# Reading an Antibody Interface on Holo-[Acyl-Carrier-Protein] Synthase

The binder covers a mostly helical surface of the target. Acidic, basic and polar side chains line one side of it, and aromatic and aliphatic side chains form a greasy patch on the other. The target is bacterial holo-[acyl-carrier-protein] synthase, which attaches the phosphopantetheine arm to acyl carrier protein. The binder is an antibody Fv with two chains, VH and VL, each numbered sequentially from its first residue.

Target sequence: MIHGIGIDMVAVSRMRDNIDQYGNNFASKILNDHELKEYESVSSPAHYLAKHFAAKEALTKALGTGFRDGISLKNISIHHETSGQPRIVCDGKTREIMSSIGIVSCHLSLSDEKDYAYACVVLEKTHAAGH

Starting design, VH and VL: VH: QVQLQESGPGLVKPSETLSLTCTVSGSSLSSYSVHWVRQPPGKGLEGLGVIRIRGTLYYNSALMSRVTISKDNSKSQVSLKMSSLTAADTAVYYCARIKLSLGEAVWGQGTTVTVSS VL: DIQMTQSPSSLSASLGDRVTISCSASQGIFGMLNWYQQKPDGTVKLLIYYANKLQSGVPSRFSGSGSGTDYTLTISSLQPEDIATYYCQQDFWGTMTFGGGTKLEIK

Predicted starting complex, target first:
């Protein structure tokens, strides 16, 4: 059973401009410590940030919450499997809220082109967890 | 040491195009964002637009059809053009040079523009 | 676009008072919030950037706090030279968007 769907689109230039404007402090506002370690070695910091921000925004849209009530950019991580397939890992208050409403699956699709990153998140509940 | 100076006409007629220039002395502009901000008499600050470090432009959505910002790094100048002026465009116009990764923000003194027939 | 709501619009306080000014964004700005001071002569300068970082040369009685959508400027002990109008400003989402301003006067 689908709980919600979220879509977000992020301009890569916005991430690049904010990196230029704010320096390393900008990445640390979006990324948690695990992601920041990966960020240090990526070939395009702006694309990395755009994809991660889009994914985190899409998740909060699928939840219907936005970044409120303890749901923050820091509780949401984007991990990559050995195949390269992205997935969302939540901790802290975000994980607690998702568990409390019975979310059992989180599906993520990412795509980017030169100028934009796109994310789609689908959240599922079980029939047993639907309450 | 770094100084910004806005320059342009003080009096402009309705329906005409305003042209302002922000000239920076004491440094180059190539690594900085430059903002245009105005303040109508007795009112607050209103951002008009920005040219970011890499040349990306963002405009105030209410004004974007009338506003054009450009940068000339060789002259250390940023220009503002605003078309279809009305009396509501009477304000003090400021430019500001910004790079917060270095903790730098420098504002000009502002130039008064009056739109009157 | 983003709306910045600043309160109060004016404030009268005594020398030495602790002064607090609030700023709220219509959507998350993730700490990309700055505070500016405009003196009565029109001079504008940056006080606080990244919500809580003090600009070089700004007295330590000024501080900023907040996250998400809600931010605060505090003057711990009001001084005569603090007569000014204070603006919050974000630039995470496009161009500078300012709050309506808080005119601070001394009783």
């Amino acid at each position: 059973m689908i709980h919600g769907i979220g879509i977000d689109m992020v301009a890569v230039s916005r991430m690049r401009d904010n990196i230029d404007q704010y320096g390393n402090n900008f990445a640390s506002k979006i990324l948690n410590d695990h992601e920041l370690k990966e960020y240090e070695s990526v070939s395009s910091p702006a694309h990395y940030l755009a994809k991660h921000f889009a994914a985190k925004e899409a998740l909060t849209k699928a939840l219907g919450t936005g970044f409120r009530d303890g749901i923050s950019l820091k509780n949401i991580s984007i991990h990559h499997e050995t195949s390269g397939q992205p997935r969302i890992v939540c901790d802290g208050k975000t994980r607690e809220i998702m568990s409390s409403i019975g979310i059992v699956s989180c599906h993520l699709s990412l795509s980017d082109e030169k100028d934009y990153a796109y994310a789609c998140v689908v959240l599922e509940k079980t029939h047993a967890a639907g309450h | 040491q770094v100084q910004l100076q806005e320059s342009g006409p003080g009096l402009v007629k309705p329906s005409e195009t305003l042209s302002l220039t922000c000239t920076v002395s004491g440094s180059s502009l190539s690594s900085y964002s430059v903002h245009w901000v105005r303040q109508p008499p007795g009112k607050g600050l209103e951002g008009l637009g920005v040219i970011r470090i890499r040349g990306t432009l963002y405009y105030n959505s209410a004004l974007m059809s009338r506003v054009t910002i450009s940068k000339d790094n060789s002259k250390s100048q940023v220009s503002l053009k605003m078309s279809s002026l009305t009396a509501a465009d009477t304000a003090v116009y400021y430019c500001a040079r910004i790079k917060l990764s270095l903790g730098e923000a420098v504002w000009g003194q502002g130039t008064t523009v009056t739109v009157s027939s | 676009d983003i709306q910045m709501t600043q309160s109060p619009s004016s404030l009268s306080a005594s020398l030495g008072d602790r002064v607090t000014i609030s700023c709220s964004a219509s959507q998350g700005i993730f700490g990309m919030l700055n505070w500016y001071q405009q003196k009565p002569d029109g001079t504008v300068k940056l006080l606080i950037y990244y919500a809580n970082k003090l600009q070089s040369g700004v007295p330590s009685r000024f501080s900023g706090s907040g996250s998400g959508t809600d931010y605060t400027l505090t003057i711990s002990s009001l001084q005569p030279e603090d007569i000014a109008t204070y603006y919050c400003q974000q630039d995470f989402w496009g161009t500078m968007t300012f709050g309506g301003g808080t005119k601070l006067e001394i009783k």

In the starting model, VH faces the charged side: R52, R54, T56 and Y58 reach target D17 and D20, while S33, L100 and S101 meet target Q21 and Y22. VL covers the greasier side, with F30, F92 and W93 near target F53 and with M32, Y50 and D91 around target Y22. The structures and the outcomes below are all computed, and no experiment has tested them. Each trial altered the working design, meaning the best one so far.

## Trial 1: VH R52F + VH L100I

VH R52 lay against target D17. VH L100 paired backbone to backbone with target Q21 and rested its side chain on target Y22.

Summary for R52F + L100I: a large predicted setback, so the working design stayed as it was. The model gave no reliable placement for the variant, which leaves no new contacts to compare. One likely factor is that phenylalanine cannot offer acidic D17 the positive charge that arginine did.

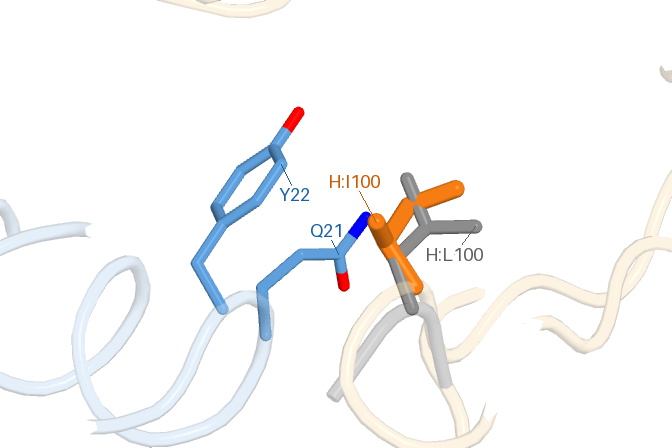
VH L100I beside target Q21 and Y22, with the old side chain in gray, the new one in orange and the target's residues in blue. These views use one predicted model apiece and draw its polar contacts as dashes; the text goes by what most predictions agree on, which may be fewer bonds.

## Trial 2: VH S101L + VL D91A

VH S101 shared a backbone pairing with target Q21 and touched target Y22. VL D91 hydrogen-bonded to Y22 from across the interface.

As a variant of the working design, S101L + D91A was predicted to be a far weaker binder, and it was dropped. Its pose was too uncertain to read contacts from. Alanine has no polar group with which to replace the aspartate's bond to Y22, which may explain part of the loss.

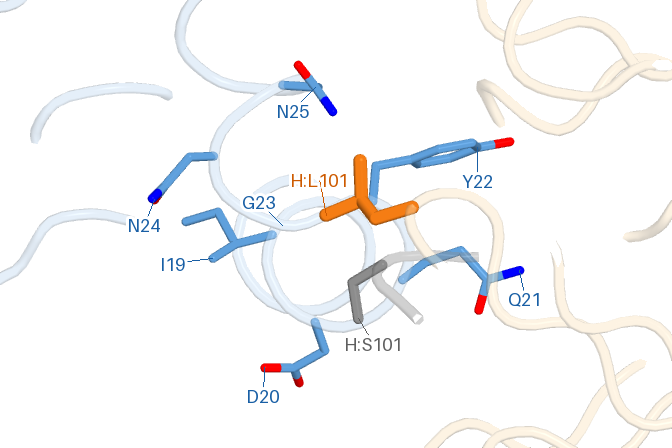
VH S101L laid onto the earlier design's pose, near target Q21, Y22 and N25.

## Trial 3: VH R52Y + VH R54F + VL G94K

VH R52 was again the residue against target D17. VH R54 formed a salt bridge with target D20 while lying along target R16, a residue of like charge. VL G94 made only marginal contact with target R14.

Note on R52Y + R54F + G94K: predicted binding went down sharply, and the working design was kept. Here too the model could not place the binder with confidence. A plausible cause is R54F, since an uncharged ring cannot form the salt bridge to D20.

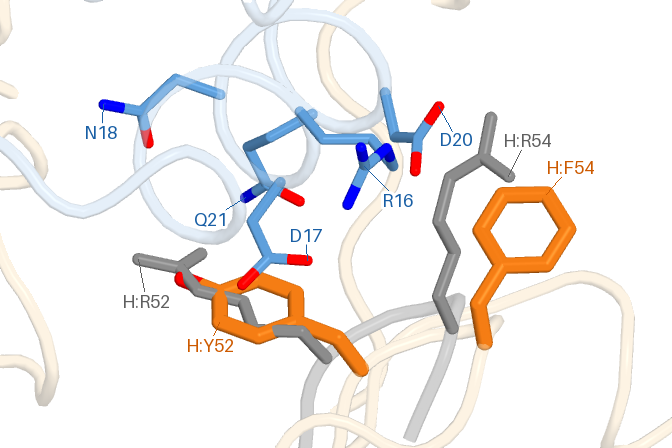
VH R52Y and R54F laid onto the earlier design's pose, near target R16, D17 and D20.

## Trial 4: VL F30Y + VL F92L

VL F30 sat among target F53, F67 and L73. VL F92 touched target F26 and F53, and its backbone hydrogen-bonded to target R14.

Summary for F30Y + F92L: a plain predicted improvement, and both mutations entered the working design. Y30 kept its greasy neighbors, added target I30, and hydrogen-bonded to target E57. L92 stayed on F26, with its backbone now bonded to target N18, and VL W93 reached target M15. Tyrosine probably suits this spot because its ring stays buried while its hydroxyl meets an acid, though the two changes were not separated.

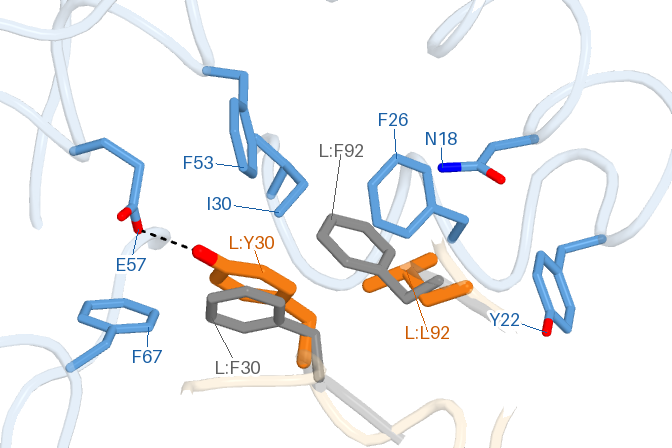
VL F30Y and F92L near target N18, F26, F53 and E57.

## Trial 5: VL D91W + VL L92V

VL D91 still held its hydrogen bond to target Y22. VL L92 touched target F26 and bonded to N18 through its backbone.

As a variant of the working design, D91W + L92V was predicted to be a weaker binder, and it was set aside. W91 leaned on target Q21 and kept only a backbone bond to Y22. V92 held the N18 bond but lost F26. VH R52 gained a bond to N18, while the backbone of VL W93 lost its bond to target R14. Replacing a small acid with a large ring at position 91 may have cost more than the new contacts returned.

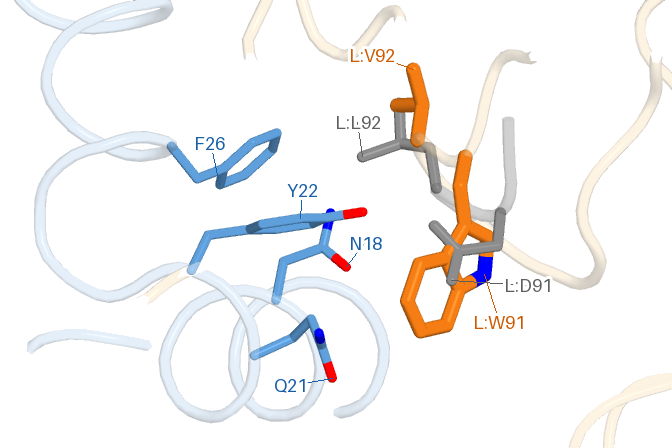
VL D91W and L92V near target N18, Q21, Y22 and F26.

## Trial 6: VL L92F + VL W93R

This trial put the starting phenylalanine back at VL 92, where L92 touched target F26. VL W93 spread over target R14, M15, N18, F26 and F53.

Note on L92F + W93R: predicted binding fell a long way, and neither mutation was kept. F92 now met R14 and F53, but R93 was left close to R14 with little else. Two positive charges side by side, in place of a broad aromatic contact, are the likeliest problem.

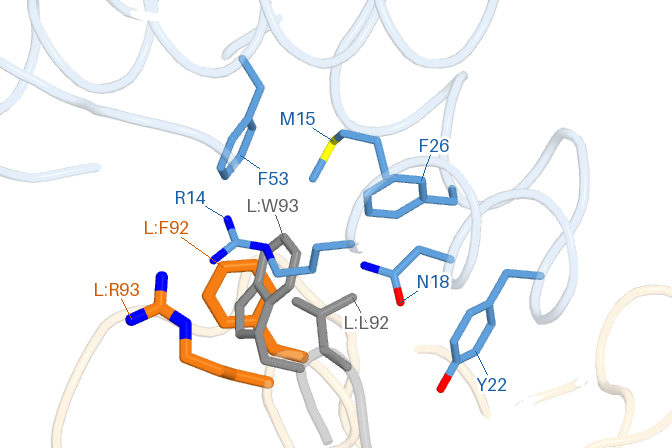
VL L92F and W93R near target R14, F26 and F53.

## Trial 7: VH I98L + VH L100D + VL L92W

VH I98 made slight contact with target Q21. VH L100 supplied the backbone pairing with Q21 and the greasy contact with Y22, and VL L92 sat on F26.

Summary for I98L + L100D + L92W: a predicted setback, with the working design unchanged. D100 hydrogen-bonded to Q21, but the backbone pairing was no longer seen. W92 covered target F26, I30 and F53 without the backbone bond to N18, and VL Y50 lost its bond to the backbone of Y22. An acid is probably a poorer partner than leucine for the ring of Y22.

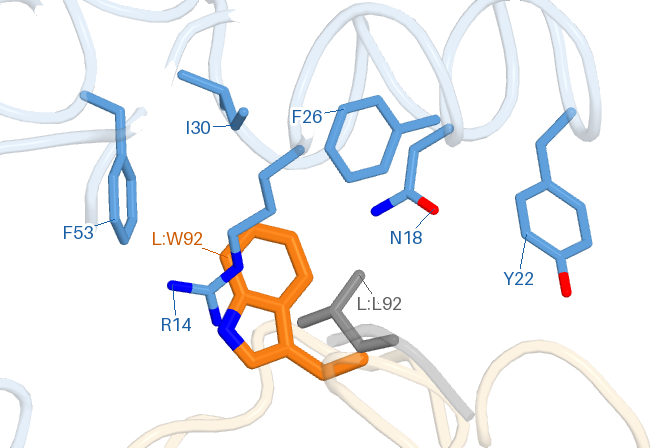
VL L92W near target N18, F26, I30 and F53.

## Trial 8: VH K99R + VL G28W

VH K99 only grazed target D20 and Q21, and VL G28 had no lasting contact with the target.

As a variant of the working design, K99R + G28W was predicted to be a stronger binder, by a plain margin, and both mutations were carried forward. R99 hydrogen-bonded to the backbone of D20, W28 lay against target R68, and VL Y30 gained a bond to R68. An aromatic ring beside a positive charge is a favorable pairing, which may be part of the gain.

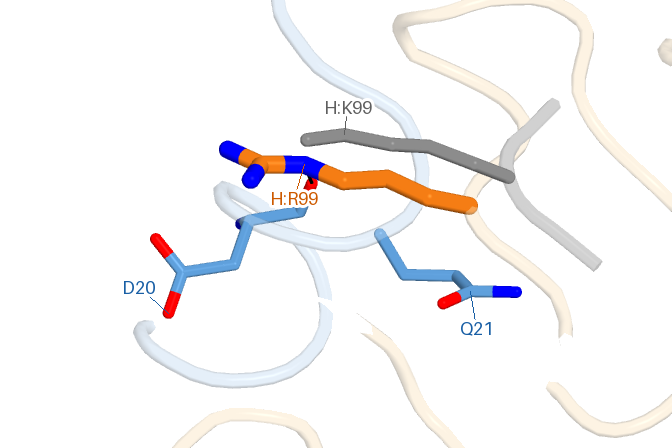
VH K99R near target D20 and Q21.

## Trial 9: VH I53P + VH L100K

VH I53 touched target D20, and VH L100 held its usual place on Q21 and Y22.

Note on I53P + L100K: predicted binding dropped sharply, and the working design stood. P53 had no steady contact. K100 still touched Y22 but lacked the backbone pairing. Nearby, VH R52 and T56 both let go of D17, and R99 lost D20. Losses this widespread suggest that the whole VH edge shifted, though the contacts cannot say which mutation was responsible.

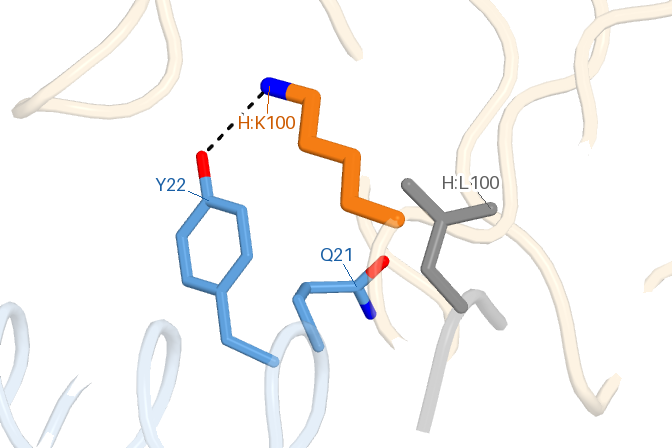
VH L100K near target Q21 and Y22.

## Trial 10: VH L100K + VL D91Y

The same lysine was tried at VH 100 with a different partner. L100 again paired with Q21 and covered Y22, and VL D91 hydrogen-bonded to Y22.

Summary for L100K + D91Y: a predicted setback, and neither mutation was adopted. K100 made only glancing contact with D20 and Q21. Y91 lay on Y22 without the hydrogen bond, and VH S101 moved off Y22. Lysine's charge is likely a poor substitute for a greasy side chain beside Y22.

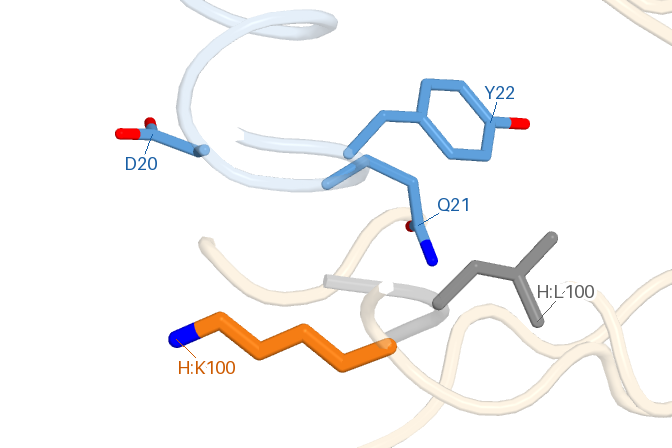
VH L100K near target D20, Q21 and Y22.

## Trial 11: VH R54K + VH T56I

VH R54 bridged to D20 and lay along R16. VH T56 hydrogen-bonded to D17.

As a variant of the working design, R54K + T56I was predicted to be a weaker binder, and it was not kept. K54 touched D20 without a clear salt bridge and no longer reached R16. I56 touched D17 but, having no polar group in its side chain, could not replace the hydrogen bond, which is a probable contributor.

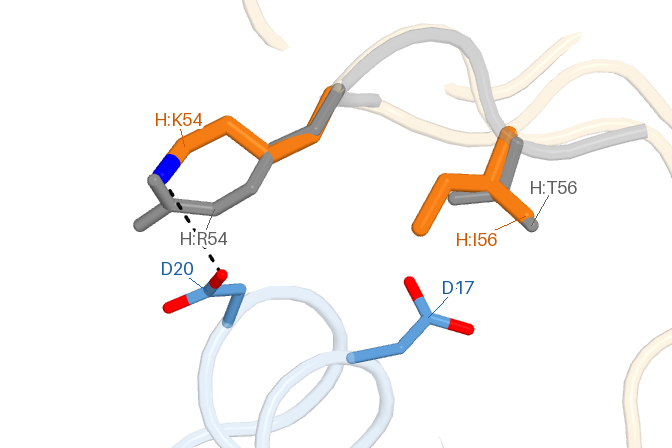
VH R54K and T56I near target D17 and D20, with the old binder laid onto the new pose.

## Trial 12: VH I53K + VL Y50I + VL L92V

VH I53 touched D20. VL Y50 lay on target Y22 and N25 and bonded to the backbone of Y22. VL L92 touched Y22 and F26, with its backbone bonded to N18.

Note on I53K + Y50I + L92V: predicted binding went up plainly, and all three mutations joined the working design. K53 formed a salt bridge with D20. I50 kept its contacts with Y22 and N25 but gave up the hydrogen bond, while VL N34 gained one to Y22 and D91 gained one to Q21. V92 kept only its backbone bond. Opposite charges at K53 and D20 offer one possible reason, but this trial alone cannot divide the credit.

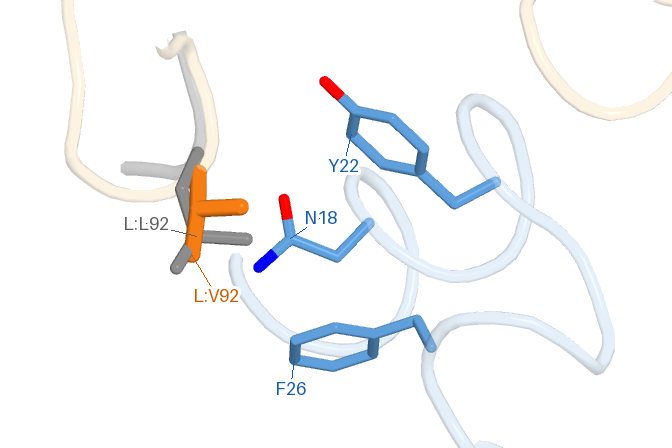
VL L92V near target N18, Y22 and F26.

## Trial 13: VL I50F + VL K53Y

VL I50 rested on Y22 and N25, and VL K53 came only marginally near N25.

Summary for I50F + K53Y: a predicted setback, leaving the working design in place. F50 touched the same two residues and Y53 gained a hydrogen bond to N25, yet VL Y30 lost both F26 and its bond to R68. The larger ring at position 50 may have disturbed its neighbors.

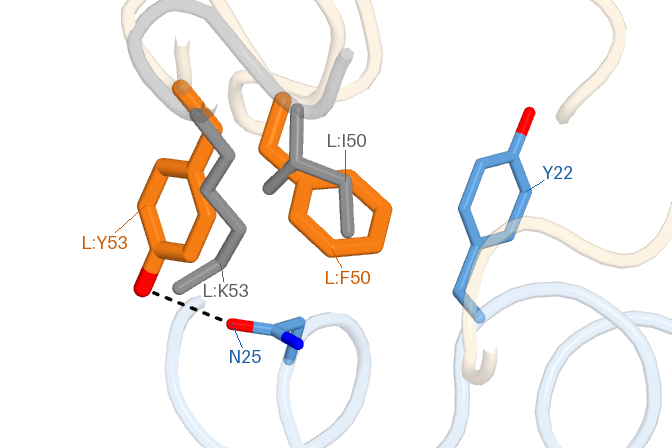
VL I50F and K53Y near target Y22 and N25.

## Trial 14: VH K53I + VL V92L

This trial reversed two of the three mutations from Trial 12. VH K53 held the salt bridge to D20, and VL V92 had its backbone bond to N18.

As a variant of the working design, K53I + V92L was predicted to be about equally effective, so the working design was retained. I53 still touched D20, L92 covered N18, Y22 and F26, and VH R99 and S101 regained bonds to the backbone of D20. These gains probably offset the missing salt bridge. The variant differs from the Trial 8 design only by Y50I, so that mutation appears to account for most of Trial 12's predicted gain.

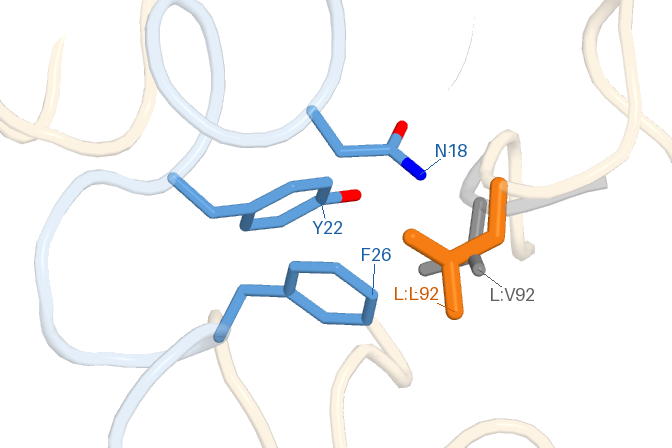
VL V92L near target N18, Y22 and F26.

## Trial 15: VH S33K + VL M32L

VH S33 hydrogen-bonded to Q21. VL M32 touched Y22, N25, F26 and K29.

Note on S33K + M32L: predicted binding fell steeply, and the working design from Trial 12 remained. K33 kept a bond to Q21 and added a salt bridge with D17, but VH T56 and Y58 both lost their hydrogen bonds to D17. L32 reached only Y22 and F26. The lysine may have competed for an acid that was already well used.

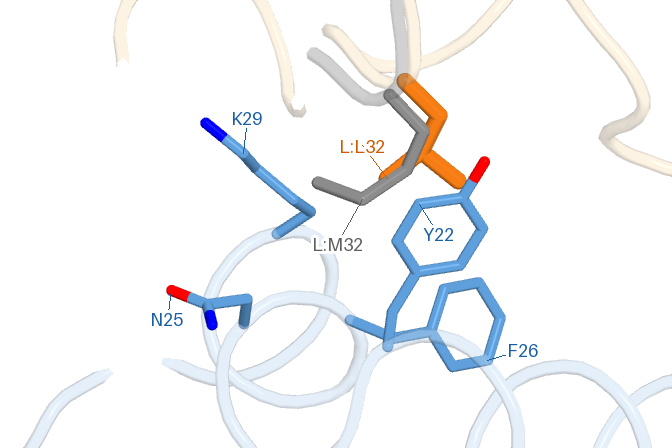
VL M32L near target Y22, N25, F26 and K29.

## The final design

The best design overall was the one from Trial 12, predicted to be far better than the start. It carries VH I53K and K99R with VL G28W, F30Y, Y50I and F92V.

Final design, VH and VL: VH: QVQLQESGPGLVKPSETLSLTCTVSGSSLSSYSVHWVRQPPGKGLEGLGVIRKRGTLYYNSALMSRVTISKDNSKSQVSLKMSSLTAADTAVYYCARIRLSLGEAVWGQGTTVTVSS VL: DIQMTQSPSSLSASLGDRVTISCSASQWIYGMLNWYQQKPDGTVKLLIYIANKLQSGVPSRFSGSGSGTDYTLTISSLQPEDIATYYCQQDVWGTMTFGGGTKLEIK

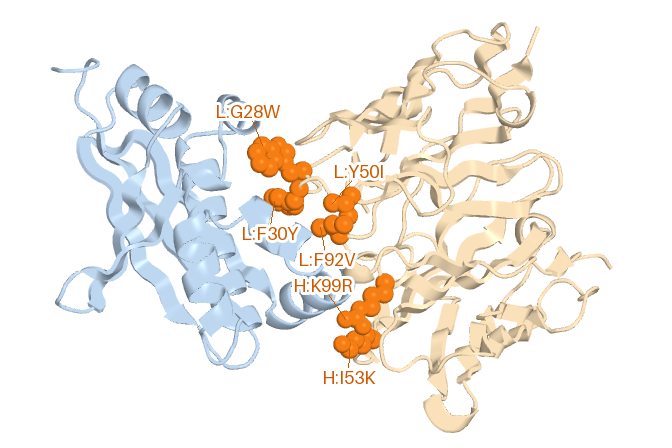
The whole final complex, with the target in pale blue, the binder in pale orange and the side chains that differ from the start as orange spheres.

## What this target wants from a binder

The predictions favor a VH that answers the target's acids, D17 and D20. Arginine at 52 and 54 and threonine at 56 are best kept, since every variant there scored worse, though always in company with other changes. Position 53 accepts isoleucine or lysine about equally, while proline appeared only in a much weaker design. An extra positive charge is no sure gain, as S33K showed.

Around target Q21 and Y22, the predictions favor leucine at VH 100, where isoleucine, aspartate and lysine all came with losses, and serine at VH 101. On VL, aspartate at 91 suits Y22 better than the alanine, tryptophan or tyrosine variants did. Isoleucine at VL 50 has the clearest support of any single mutation.

On the greasy side, tyrosine at VL 30 combines ring contacts with hydrogen bonds to E57 and R68, and tryptophan at VL 28 lies against R68. Leucine and valine both work at VL 92, whereas a return to phenylalanine or a change to tryptophan came with losses. VL W93 should stay aromatic, because a positive charge there would face R14. Since nearly all of these mutations were tested in groups, most of these preferences are leads to test singly.